# Reviewing a nanobody against a GUN4 domain-containing protein

The target was a GUN4 domain-containing protein from Leptolyngbyales.

Target sequence: MSQQLPDEHYQTLSNYLESNQWKEADQATTLLMQQSSTDLLILDELWTRFSAGRFGFSIQSQIWQEVGCAIAAPPHYNYSSSWESGDSDFEQEKIDKFAQRVGWINNRSQWVGYEDLNFSLNAPYGHLPIGHGRSMGSLIRRFSYIVAAKNV

Starting nanobody, numbered sequentially along the chain: QVQLQESGGGLVMTGGSLRLSCAVSGRTDSIDAVAWFRQAPGKEREFVSGMELSVDDTYSADSVKDRFTISRDKTKNTVYLQMNSLKPEDTAVYYCAAIVQRWFFDVSRPSDYDYWGQGTQVTVSS

All structures and binding effects described here were computed rather than measured.

## 1. W103P and S108N

The CDR3 mutations W103P and S108N were predicted to boost binding and were kept. Proline retained packing against target Trp104, Leu117 and Ile130 but gave up Trp111 and a hydrogen bond to Val112, while Asn108 left target Trp83. The pose shifted and binder Phe105 gained a backbone hydrogen bond with target Arg134, which may have offset those losses.

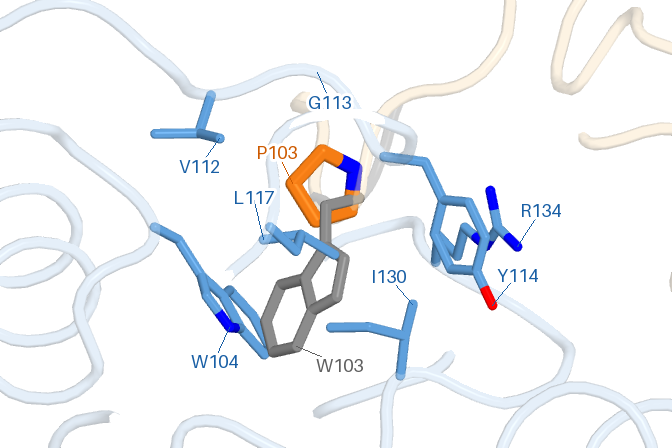
W103P (old side chain gray, new orange) beside target Trp104, Leu117 and Ile130 (blue), with the old binder laid onto the new pose. Throughout, dashed lines are the polar contacts of just the one model drawn; the text follows the consensus of the predictions, so the two can differ.

## 2. F104E and F105R

With F104E and F105R, the nanobody was predicted to bind far worse and could not be placed reliably. Binder Phe104 had nestled among target residues including Ile95, Trp104, Trp111 and Leu139, while Phe105 lay along target Arg134 and Ser135. Charge probably suited neither the hydrophobic pocket nor the neighboring arginine.

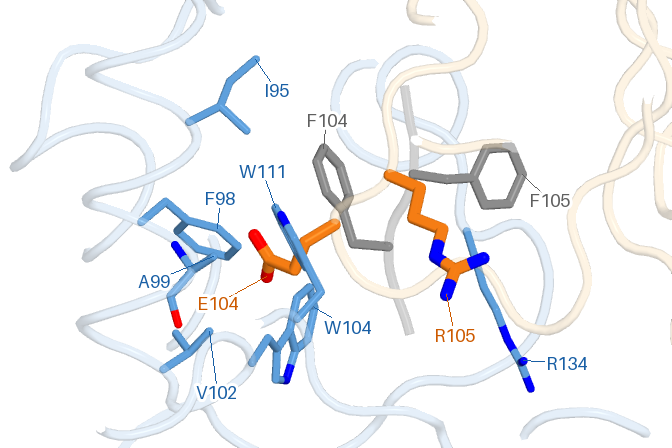
F104E and F105R, overlaid on the earlier pose, near target Ile95, Trp104 and Trp111.

## 3. D32H and F104E

Pairing D32H with F104E was expected to hurt greatly, and no dependable pose emerged. Besides putting a carboxylate at the pocket position, it removed binder Asp32, the salt-bridge partner of target Arg134. Either could have been costly.

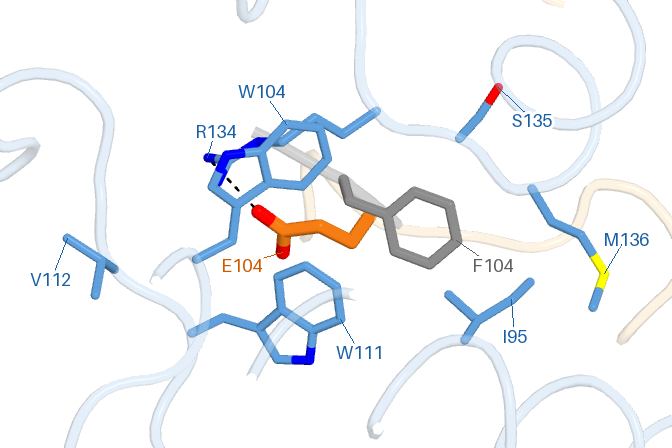
F104E with target Ile95, Trp104 and Trp111.

## 4. E52Q and S54P

In CDR2, E52Q and S54P were predicted to be very harmful, leaving the binding geometry uncertain. Glu52 had hydrogen-bonded to target Arg134, Ser135 and Ser138, and the Ser54 backbone to target His132. A neutral amide may serve that network poorly, and proline restricts the backbone.

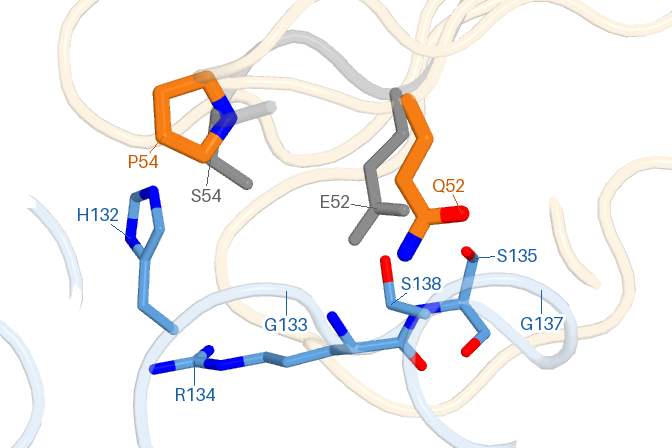
E52Q and S54P, overlaid on the earlier pose, near target His132, Ser135 and Ser138.

## 5. Q101N and N108F

The variant carrying Q101N and N108F was predicted to bind much more tightly and became the best design so far. Gln101 had only grazed the target, whereas the shorter Asn101 packed against target Tyr114 and hydrogen-bonded to its backbone. Phe108 reached target Ser80 from a previously idle position. Both plausibly contributed.

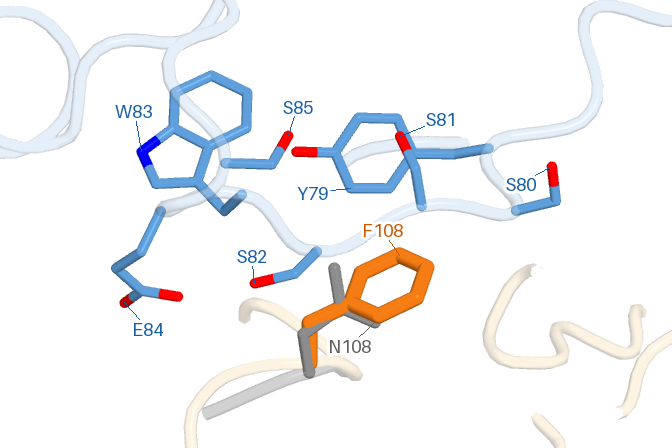
N108F beside target Tyr79, Ser80 and Trp83.

## 6. P103W and D106F

Together, P103W and D106F were predicted to diminish binding and were dropped. Trp103 added contacts with target Trp111, Val112 and Arg134, and Phe106 kept target Met136 while adding Glu91. Neighboring losses may have outweighed these gains: binder Asn101 lost a hydrogen bond to target Tyr114, and binder Arg102 left target Trp111.

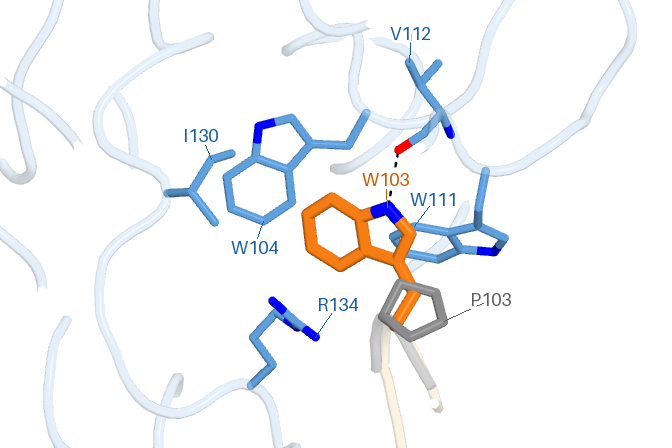
P103W near target Trp104, Trp111 and Arg134, with the old binder laid onto the new pose.

## 7. I31V, Y59P and D106Y

The combination of I31V, Y59P and D106Y was expected to help and was carried forward. Where Asp106 had touched only target Met136, tyrosine also covered Gln92 and Ile95, a plausible benefit of its larger ring. Position 31 stayed out of steady contact, and Pro59 gave up target Tyr79. The pose shifted too, with binder Phe108 leaving target Ser80.

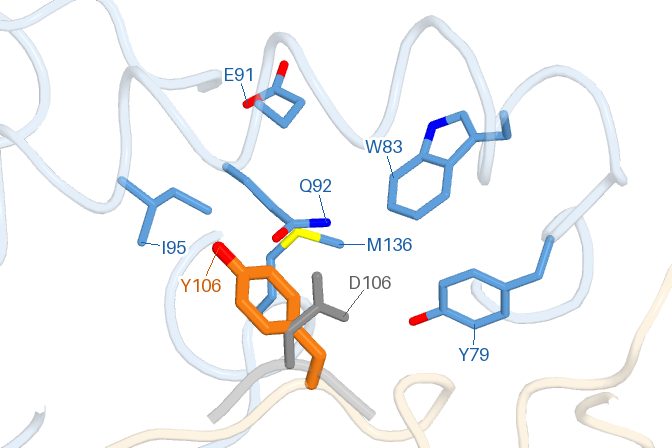
D106Y beside target Gln92, Ile95 and Met136.

## 8. P103W and F104W

Introducing P103W and F104W gave a design predicted to bind far more weakly, with no trustworthy placement. Pro103 had rested against target Val112 through Tyr114, Leu117 and Ile130, while binder Phe104 occupied the pocket. Adjacent tryptophans may have been too bulky.

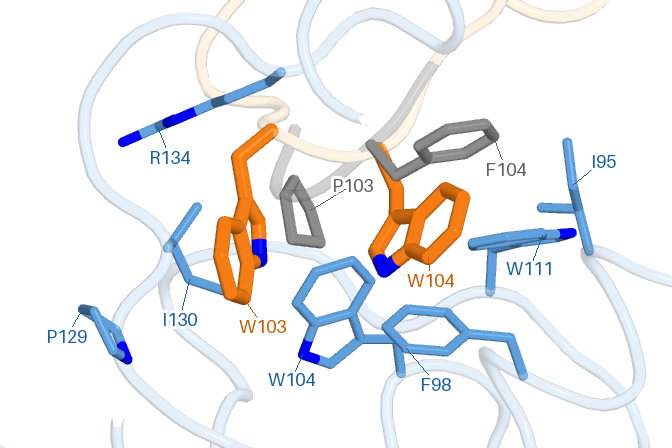
P103W and F104W, overlaid on the earlier pose, near target Trp104, Trp111 and Ile130.

## 9. D32N, S54D and S111D

The mutations D32N, S54D and S111D were predicted to diminish binding sharply. Neutral Asn32 lost the salt bridge to target Arg134, the likeliest cause. Asp54 kept the backbone bond to target His132 and added a hydrogen bond to Gly133, while binder position 111 had no stable contact in either form.

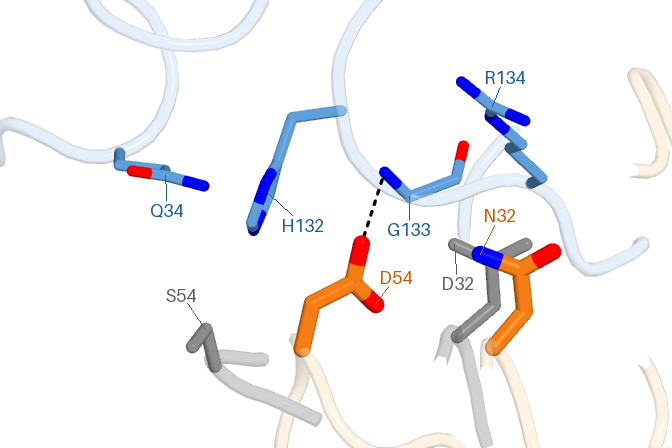
S54D and D32N with target His132, Gly133 and Arg134.

## 10. R102F and R109G

R102F with R109G was expected to hurt badly, and the complex could not be modelled with confidence. The Arg102 backbone had hydrogen-bonded to target Arg134, and Arg109 to target Gln92. The replacements may have disturbed those bonds or the shape of CDR3.

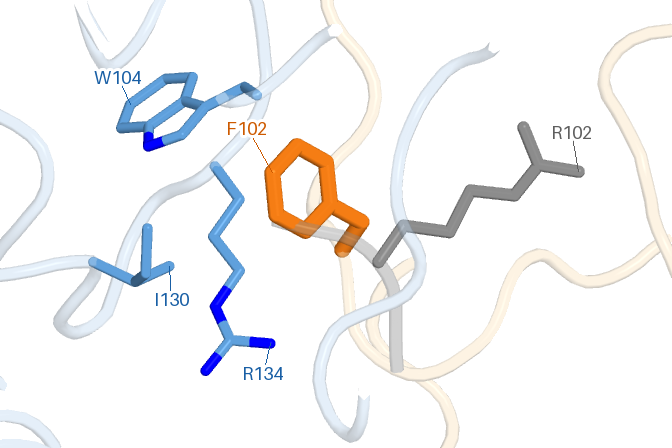
R102F, overlaid on the earlier pose, near target Trp104, Ile130 and Arg134.

## 11. S54D and V107I

S54D and V107I were predicted to be helpful, yielding the new best design so far. Asp54 preserved serine's backbone bond to target His132, and Ile107 lost valine's faint contact with target Ser135. The gain may have come from binder Leu53, which formed its own backbone bond to His132. This result also strengthened the suspicion against D32N in round 9.

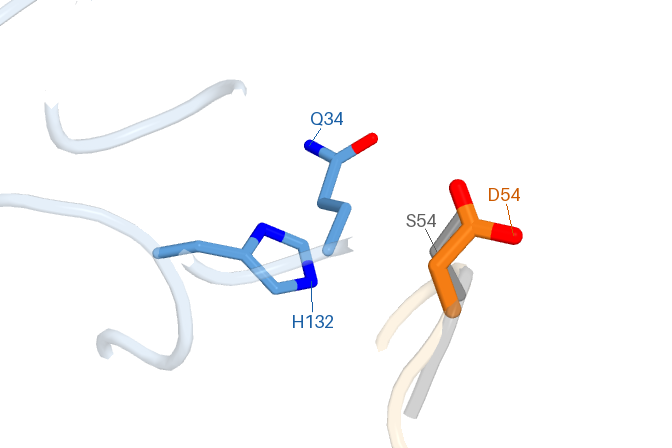
S54D beside target Gln34 and His132.

## 12. F105D and F108S

After F105D and F108S, predicted binding was far weaker and the pose unresolved. Phe105 had packed along target Arg134 and Ser135, pairing its backbone with Arg134 and Met136, and Phe108 had lain against target Trp83. Small polar side chains presumably could not replace that aromatic surface.

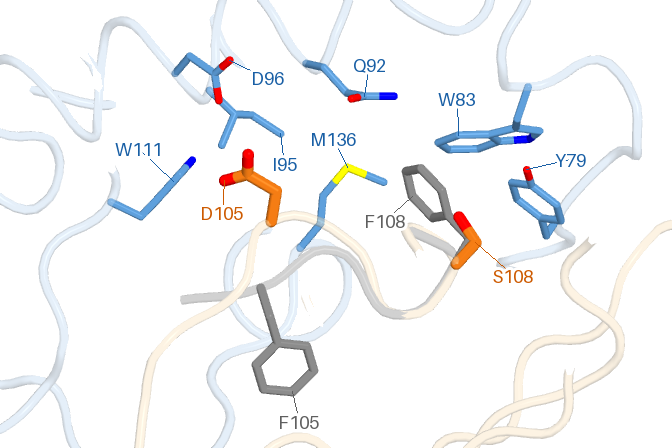
F105D and F108S, overlaid on the earlier pose, near target Trp83, Gln92 and Met136.

## 13. L53T, D57V and R109Y

A design with L53T, D57V and R109Y was predicted to bind much worse. Thr53 lost the backbone bond to target His132, and Val57 still touched target Arg141 but could not form aspartate's salt bridge. Tyr109 engaged target Gln92 more closely than arginine had, apparently without making up the difference.

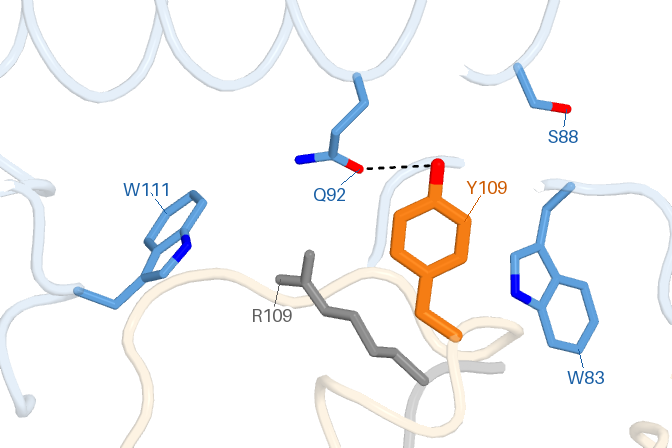
R109Y with target Trp83, Ser88 and Gln92.

## 14. N101Q and P103W

The reversions N101Q and P103W were predicted to be strongly harmful. Gln101 lost its hold on target Tyr114. Trp103 reached target Trp104 and Trp111, but the pose moved and binder Arg102 lost its backbone bond to target Arg134. Loop placement seemed to matter more than extra packing.

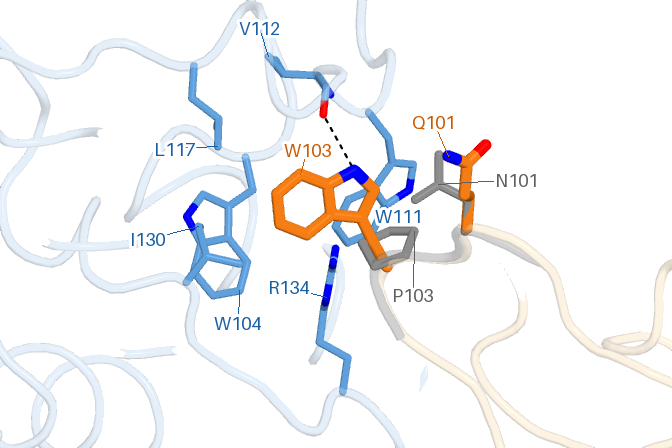
P103W and N101Q near target Trp104, Trp111 and Arg134, with the old binder laid onto the new pose.

## 15. F104H and F108Y

For F104H with F108Y, the prediction was a large loss of binding. His104 formed backbone bonds with target Arg134 and Met136 but abandoned the hydrophobic pocket, perhaps because its ring was too polar. Tyr108 kept target Trp83 and added a hydrogen bond to Gln92. In the shifted pose, binder Glu52 lost its bonds to the target backbone.

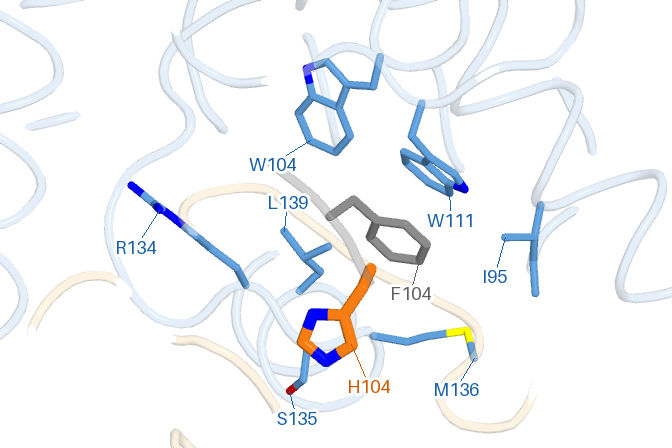
F104H with target Trp104, Arg134 and Met136.

## 16. P103W and F108S

Combining P103W and F108S was expected to hurt considerably. Trp103 added packing against target Trp111 and Arg134, and Ser108 traded target Trp83 for Tyr79. Binder Asn101 and Arg102 lost their backbone bonds to the target, again suggesting that tryptophan displaced its neighbors, although it was never tested alone.

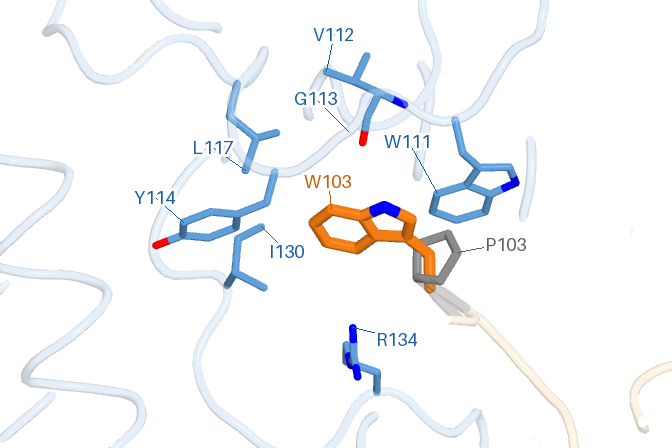
P103W near target Trp111, Tyr114 and Arg134, with the old binder laid onto the new pose.

## 17. V55I and F105N

With V55I and F105N, the nanobody was predicted to bind far more weakly and found no convincing pose. Val55 had leaned on target His132, and Phe105 on target Arg134 and Ser135. Losing the ring was the likelier problem, given rounds 2 and 12, though isoleucine may also have crowded His132.

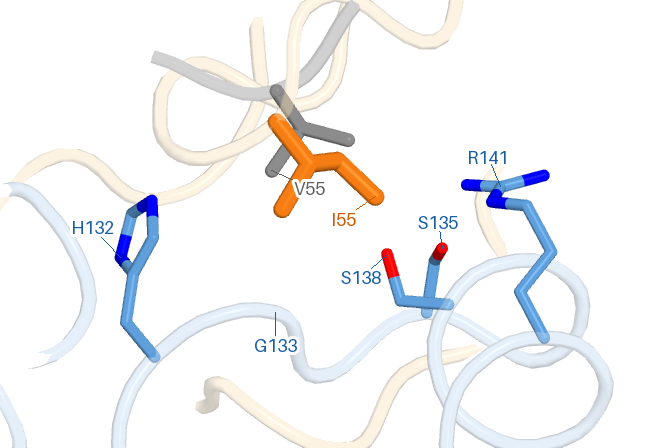
V55I, overlaid on the earlier pose, near target His132, Ser138 and Arg141.

## 18. I107L and F108W

I107L and F108W were predicted to be harmless, leaving binding about the same, and were not adopted. Leu107 only brushed target Ser135, where isoleucine had made no stable contact. Trp108 exchanged target Trp83 for Tyr79, apparently an even trade of aromatic partners.

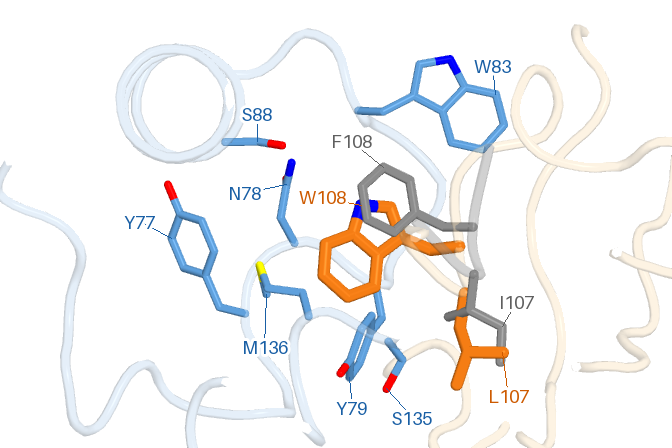
F108W and I107L with target Tyr79, Trp83 and Ser135.

## The final design and what this target wants

The best design overall came from round 11 and was predicted to bind far better than the start, with a confidently modelled interface. It carried I31V, S54D, Y59P, Q101N, W103P, D106Y, V107I and S108F.

Final sequence: QVQLQESGGGLVMTGGSLRLSCAVSGRTDSVDAVAWFRQAPGKEREFVSGMELDVDDTPSADSVKDRFTISRDKTKNTVYLQMNSLKPEDTAVYYCAAIVNRPFFYIFRPSDYDYWGQGTQVTVSS

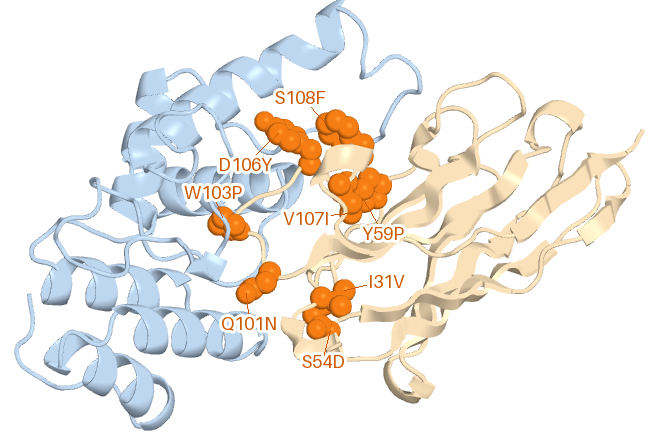
The whole final complex, with the target pale blue, the binder pale orange and side chains that differ from the start as orange spheres.

The predictions favored a CDR3 built around two phenylalanines: binder Phe104 in the pocket of target Ile95, Trp104, Trp111, Met136 and Leu139, and Phe105 along target Arg134 to Met136. They also favored compact residues just before this pair, with Asn101 at target Tyr114 and Pro103 at target Leu117 and Ile130. Aromatics suited the other side, where Tyr106 packed against target Ile95 and hydrogen-bonded to Gln92 and Asp96, and binder position 108 accepted phenylalanine or tryptophan.

Outside CDR3, the favored designs kept acidic side chains: Asp32 for target Arg134, Asp57 for target Arg141, and Glu52 for the hydrogen bonds around target Ser135. The backbone at binder positions 53 and 54 held target His132.

The predictions argued against polar or charged residues at binder positions 104 and 105, tryptophan at 103, proline at 54, and neutralizing those acids. Because every round combined mutations, these preferences for single positions remain inferences.